An aspartate on a helix of the chaperone NapD marks the site for this nanobody, a negative charge beside a run of hydrophobic side chains that continues onto a strand.

Target sequence: MADELHIASLVVHVLPQALDPVGQALTTMGPVQVHGTHPDGKLVVTLEGPSADFILDQVAHIRLIDGVLNVSLVYQHAEPRQLLNEGVSHD

Starting nanobody: QLQLVESGGGLVQAGGSLRLSCTASGSYRANGWFRQGPGKEREFVASISWSRGTTYYVDSVKGRFTISRDNAKNTLYLQMNSLKSEDTAVYYCAAVTLRGNEVSLHWGKGTRVTVSS

Computed backbone of the complex, before any changes:
Amino acid sequence: MADELHIASLVVHVLPQALDPVGQALTTMGPVQVHGTHPDGKLVVTLEGPSADFILDQVAHIRLIDGVLNVSLVYQHAEPRQLLNEGVSHD
Amino acid sequence: QLQLVESGGGLVQAGGSLRLSCTASGSYRANGWFRQGPGKEREFVASISWSRGTTYYVDSVKGRFTISRDNAKNTLYLQMNSLKSEDTAVYYCAAVTLRGNEVSLHWGKGTRVTVSS
């Protein structure tokens, strides 16, 4: 039972010619959102998941995509599931 | 220190098969395979996620290569079937680590695969 939501923000550095293909690969990953790109080869990305291990798995996958030069973890946070979900999940 | 030890490379005829192995030291886990052919850039081949076992492959190897792992032996495998001459390369096992906000990529010395026609 997942009682927590883990959120991470990343800066993904890529070769300039890899910006489009890496961005496309990221958007096909379900728990991944791309929030911004720069022509210099930087993408701002968030990840969500049920555990720190899940987040690490996603970070590892992103780092291994062709054209990725570096991944920096800018922010990571875990929080309890929202209380309004508690009222909705009445069985 | 993280150490990655690849094995299983060799000379094989086109159409043949090889299985590569990569054993990681300590608590580290190998995540994927790269390769570098003669005069070419290093390229991604395959990866597998830790928590769910989700696999990813470069298009040129889909249906021919299978990545898998044995967590008890801390070993990553790459089964290579229907080998072609263009699969000739040094194959590298890769591990990704996270310390604080730093994501680091590590790989071993590689194992040479030569596919002859």
């Amino acid at each position: 039972m997942a009682d927590e939501l883990h959120i991470a923000s990343l800066v993904v550095h890529v070769l300039p010619q890899a910006l489009d293909p890496v961005g496309q690969a990221l958007t096909t990953m379900g728990p991944v959102q791309v929030h911004g790109t720069h022509p210099d080869g930087k993408l701002v990305v968030t990840l969500e998941g049920p555990s720190a291990d899940f987040i690490l798995d996603q970070v590892a996958h992103i780092r291994l995509i062709d054209g990725v030069l570096n991944v920096s973890l800018v922010y990571q946070h875990a929080e309890p599931r929202q209380l309004l979900n508690e009222g909705v999940s009445h069985d | 220190q993280l150490q990655l030890v690849e094995s299983g490379g060799g000379l094989v005829q086109a159409g043949g098969s090889l299985r590569l192995s990569c054993t990681a030291s300590g608590s580290y886990r190998a995540n994927g395979w790269f390769r570098q052919g003669p005069g070419k850039e290093r390229e991604f081949v395959a990866s597998i996620s830790w928590s769910r076992g989700t696999t990813y492959y470069v298009d040129s190897v889909k249906g021919r290569f299978t990545i898998s792992r044995d967590n008890a032996k801390n070993t990553l495998y790459l089964q290579m079937n229907s080998l072609k001459s263009e699969d000739t390369a040094v194959y590298y096992c890769a591990a990704v680590t996270l310390r604080g906000n730093e994501v680091s990529l590590h790989w071993g010395k590689g194992t040479r695969v030569t596919v002859s026609s």

Every structure and effect on binding here comes from a computer model's assessment of the interface, not from measurement. Numbering is sequential along each chain and follows no antibody scheme.

At the start, binder residues 49 to 51 meet that aspartate, target D57. Each design makes swaps in the parent sequence, the best nanobody so far, and is compared with it.

The first design pairs V96D with V103Y. Binder V96 rests on target A60, R63 and L64, and binder V103 on target V59, R63 and V71. The modelled interaction gets much weaker, and no reliable pose emerges. A charge against hydrophobic surface could be responsible, as could a ring too large for a valine's space.

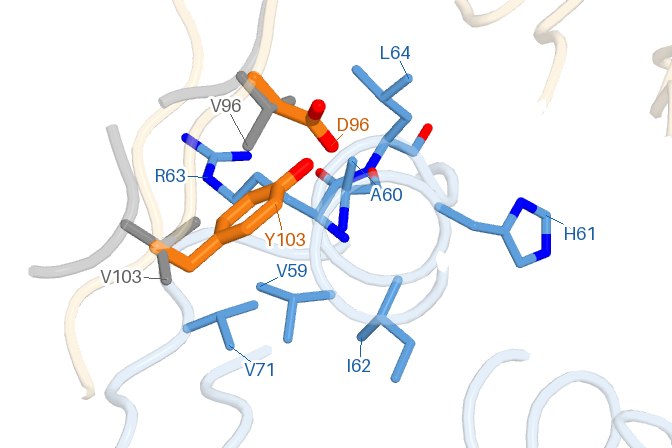
V96D and V103Y laid onto the parent's pose near target V59, A60, R63, L64 and V71, with old side chains gray, new ones orange and target residues blue. Here and below, any dashes link polar atoms that lie close in one sampled model; the description keeps to bonds found in a majority of the models.

N31H and S47L replace an asparagine that grazes target A60 and L64 and a serine that grazes target H61 and L64. The result is a weaker modelled interaction. The binder cannot be placed with confidence, perhaps because one or both larger side chains crowd the helix.

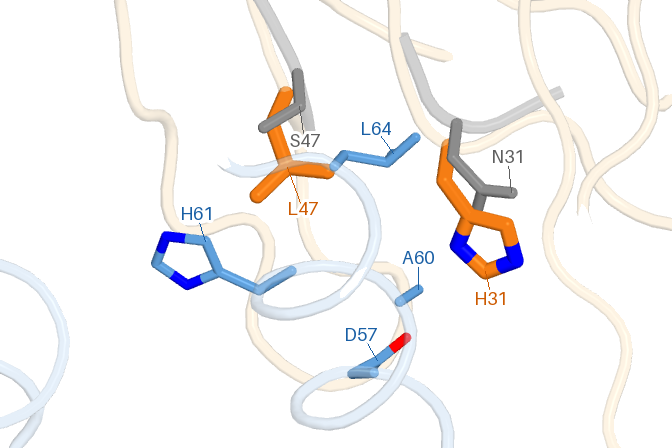
N31H and S47L beside target A60, H61 and L64.

N101L changes a residue that lies against target L73 and shares a backbone-to-backbone hydrogen bond with it. The modelled interaction holds steady. Leucine keeps the packing without the bond, so hydrophobic contact may compensate. The swap is not kept.

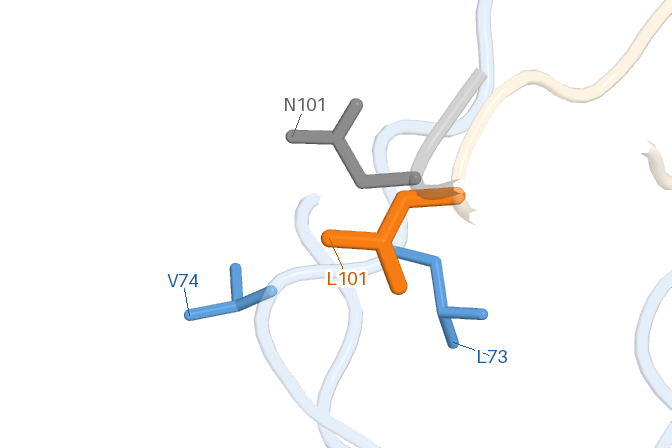
N101L with target L73 and V74.

R29M removes an arginine that has no consistent contact with the target. The modelled interaction weakens, and the pose becomes uncertain. The contacts do not explain why.

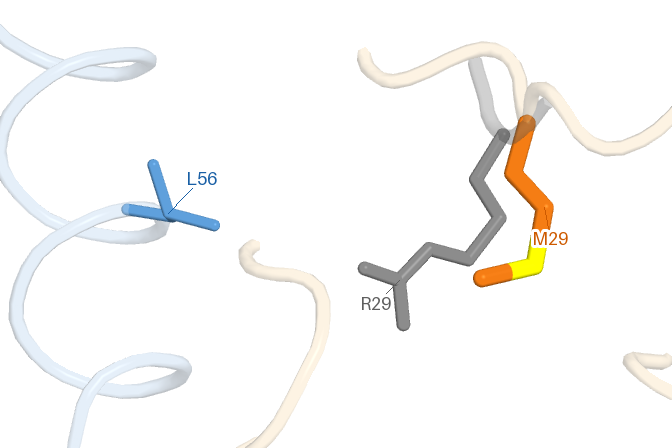
R29M near target L56.

Y56H alters the ring that leans on target H61. Modelled strength stays about the same. Histidine still packs there and adds a hydrogen bond, which suggests that either ring serves. The starting nanobody remains the parent sequence.

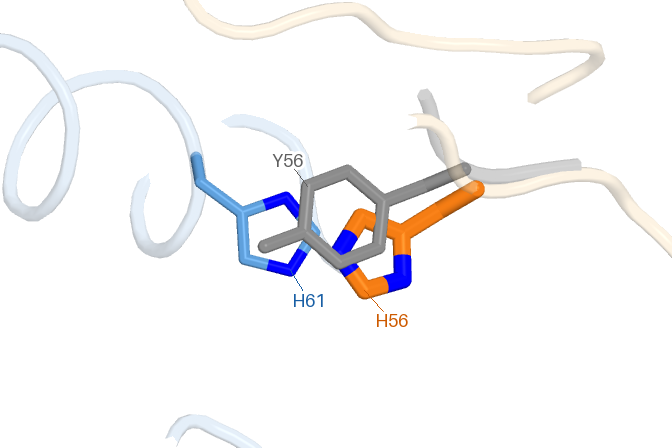
Y56H against target H61.

S49T and W50R both sit at target D57, which the serine touches and the tryptophan hydrogen-bonds through its backbone. The modelled interaction gets stronger, and this design becomes the parent sequence. Binder T49 both packs against target D57 and hydrogen-bonds to it, while the new arginine only brushes it. Binder R29 now forms a salt bridge with target D57 and reaches target L56, although some contacts with target L64 and L73 lapse. Better pairing around the aspartate probably outweighs those losses, but neither swap can be credited alone.

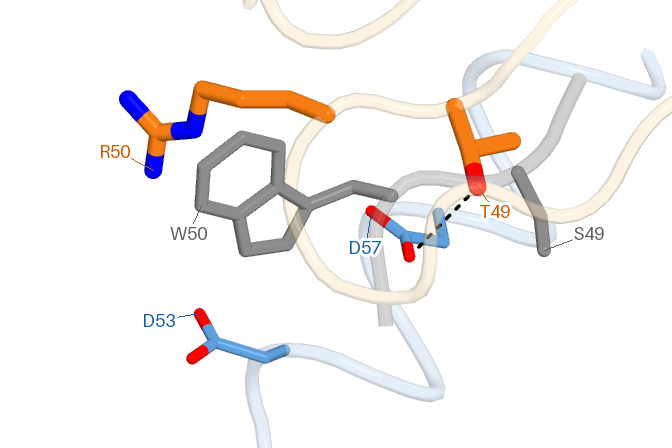
S49T and W50R beside target D53 and D57.

The next design combines N31D and G100A, at positions that lightly touch target L64 and L73 respectively. Its modelled interaction is weaker. The aspartate still skims target L64, and the alanine finds no steady partner. Some contacts with target L73 return, but binder R29 loses its helix packing and a salt bridge to target D53. An acid beside a leucine may be unfavorable, though the lost flexibility of glycine could also matter.

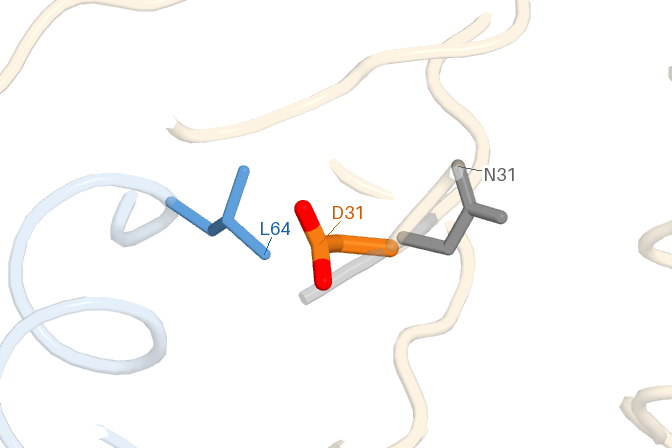
N31D next to target L64.

N31A alone trims the same asparagine at the edge of target L64. This strengthens the modelled interaction and is carried forward. Alanine's contact is just as faint, while binder N101 gains a hydrogen bond to the backbone of target L73. A small nonpolar residue plausibly fits best here, consistent with the histidine and aspartate designs.

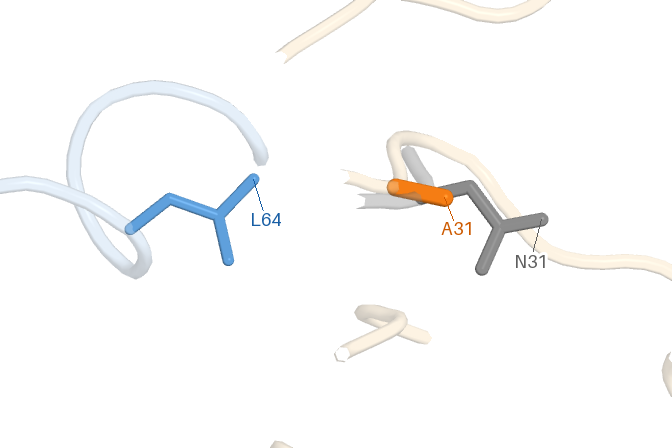
N31A next to target L64.

L98I and N101W replace residues resting on target L56 and L73 respectively. The modelled interaction is essentially unchanged, and neither swap is retained. Isoleucine adds target V59 and tryptophan spreads onto target V74 and Y75, so wider coverage alone seems insufficient.

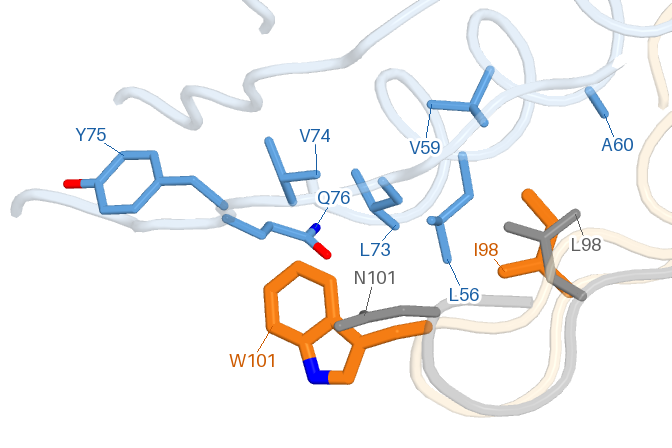
L98I and N101W with target L56, V59, L73, V74 and Y75.

A30V enlarges a side chain that sits against target A60. The modelled interaction comes out weaker. Valine keeps that contact, but binder T49, S51 and R52 lose their hydrogen bonds to target D57. The added bulk probably props the binder away from the helix.

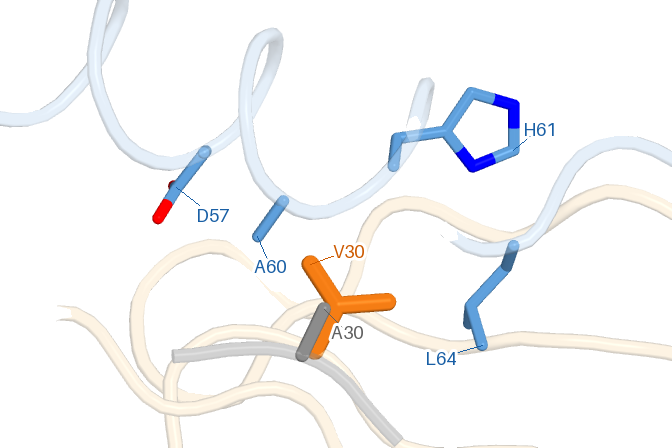
A30V facing target D57, A60 and H61.

R29S comes with Y56F. In the parent sequence, the arginine forms salt bridges with target D53 and D57 and lies along target L56 and A60, while the tyrosine meets target H61. The modelled interaction becomes far weaker. Phenylalanine preserves the ring contact, whereas serine hardly reaches target A60. Losing the arginine is the likelier cause, although this design does not separate the swaps.

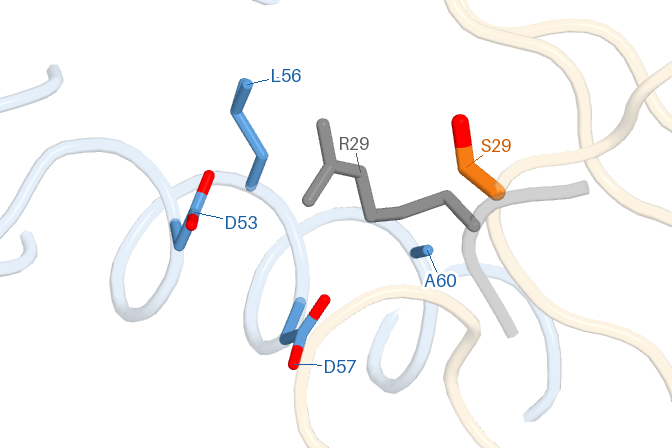
R29S with target D53, L56, D57 and A60.

R52Y and N101Y act at opposite ends of the site. The arginine touches target F54 and bonds through its backbone to target D57, and the asparagine contacts target L73 and hydrogen-bonds to its backbone. A stronger modelled interaction makes this the parent sequence. Binder Y52 keeps the arginine's contacts, adds packing on target D53 and hydrogen-bonds to target S51. Binder Y101 retains only the packing, and binder S47 gains a hydrogen bond to target H61. The ring and hydroxyl at position 52 offer a plausible explanation, but that swap is not tested alone.

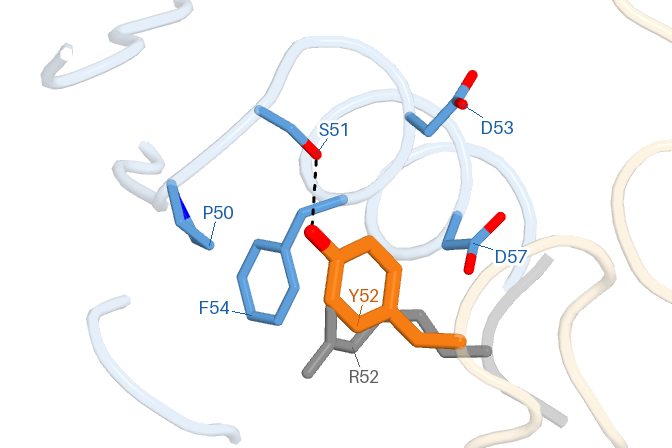
R52Y among target S51, D53, F54 and D57.

Y101F takes the hydroxyl off the ring lying on target L73. Little changes in the modelled interaction, and tyrosine stays. Phenylalanine touches target L73 and V74, so the hydroxyl appears dispensable.

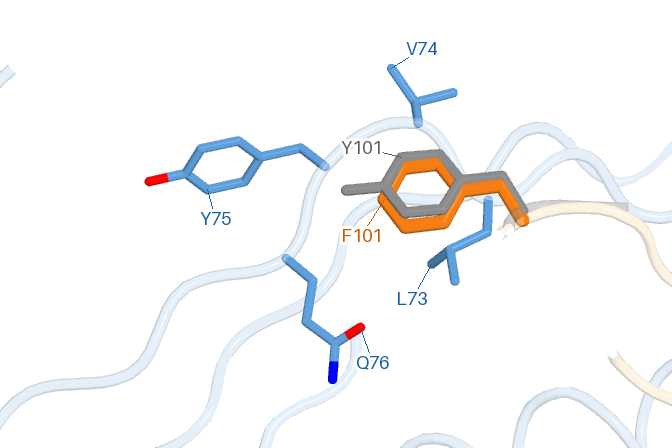
Y101F along target L73, V74 and Y75.

Y52D and A94R replace the tyrosine that engages target S51, D53, F54 and D57 and an alanine just within reach of target L64. The modelled interaction weakens sharply, leaving no dependable pose. The new aspartate may be repelled by the target's acids, and arginine may not fit beside the leucine.

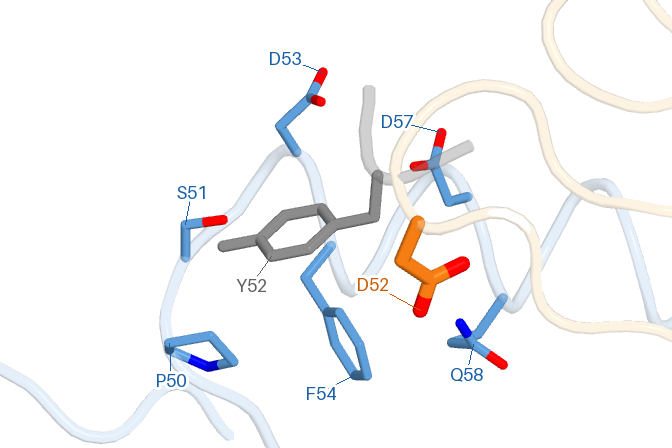
Y52D among target S51, D53, F54 and D57.

S51R and Y52R change neighbors that both touch target D53 and bond through their backbones to target D57. Here the modelled interaction gets weaker. Both arginines form salt bridges with target D53, and the one at 52 also with target D57, but the backbone bonds and the hydrogen bond from binder T49 disappear. Flexible charge pairs apparently do not make up for closely fitted hydrogen bonds.

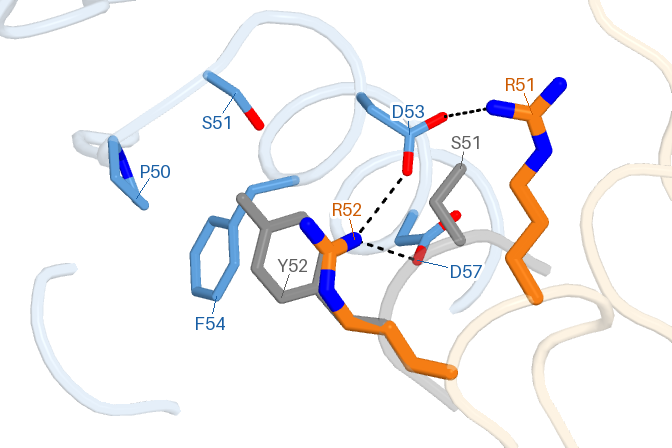
S51R and Y52R near target D53, F54 and D57.

T49N and L98W replace the threonine bonded to target D57 and the leucine covering target L56, V59 and A60. The modelled interaction is much weaker. Asparagine touches target D57 and H61 without that bond, while tryptophan bonds to the backbone of target L56 but leaves target A60. Binder F44 also loses its backbone bond to target D66. Either larger residue could be shifting the binder.

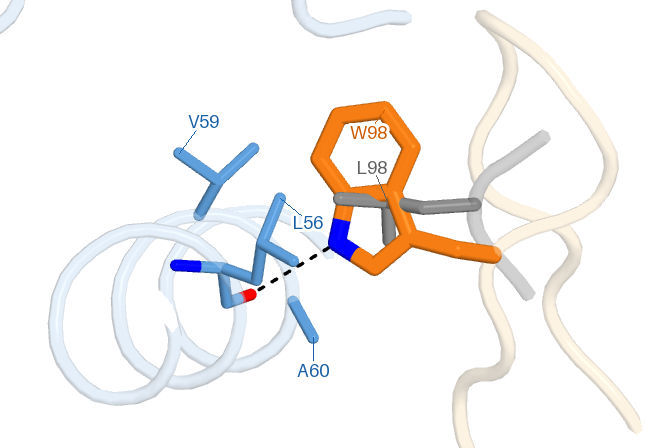
L98W over target L56, V59 and A60.

The best design overall carries N31A, S49T, W50R, R52Y and N101Y. Its predicted interface is confident, and its modelled interaction is far stronger than the starting nanobody's.

Final sequence: QLQLVESGGGLVQAGGSLRLSCTASGSYRAAGWFRQGPGKEREFVASITRSYGTTYYVDSVKGRFTISRDNAKNTLYLQMNSLKSEDTAVYYCAAVTLRGYEVSLHWGKGTRVTVSS

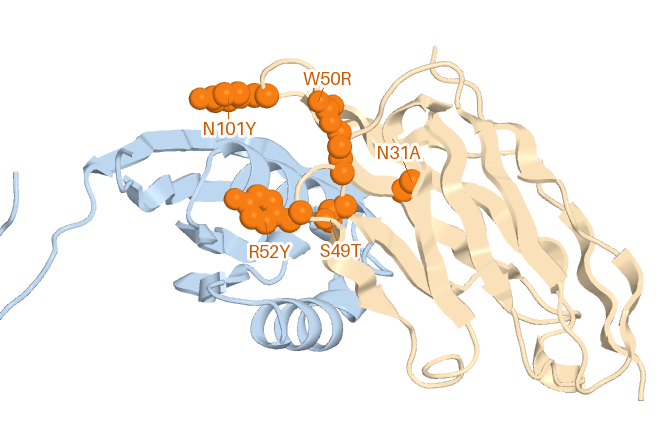
The final complex, with the target pale blue, the binder pale orange and side chains that differ from the start as orange spheres.

The predictions favor a binder that surrounds target D57 with polar partners: threonine at 49, backbone hydrogen bonds from 51 and 52, and an arginine at 29 that also pairs with target D53. Tyrosine at 52 suits the surface around target F54. Binder F34, V96, L98 and V103 supply hydrophobic cover from target L56 to L64 and onto target V71. Binder position 56 accepts tyrosine or histidine against target H61, and 101 tolerates varied side chains on target L73.

Binder positions 30 and 31 fare best as alanine. The changes to avoid, several seen only in pairs, are removing binder R29, adding bulk close to the helix, placing charge near target L64, and trading hydrogen bonds to target D57 for extra salt bridges.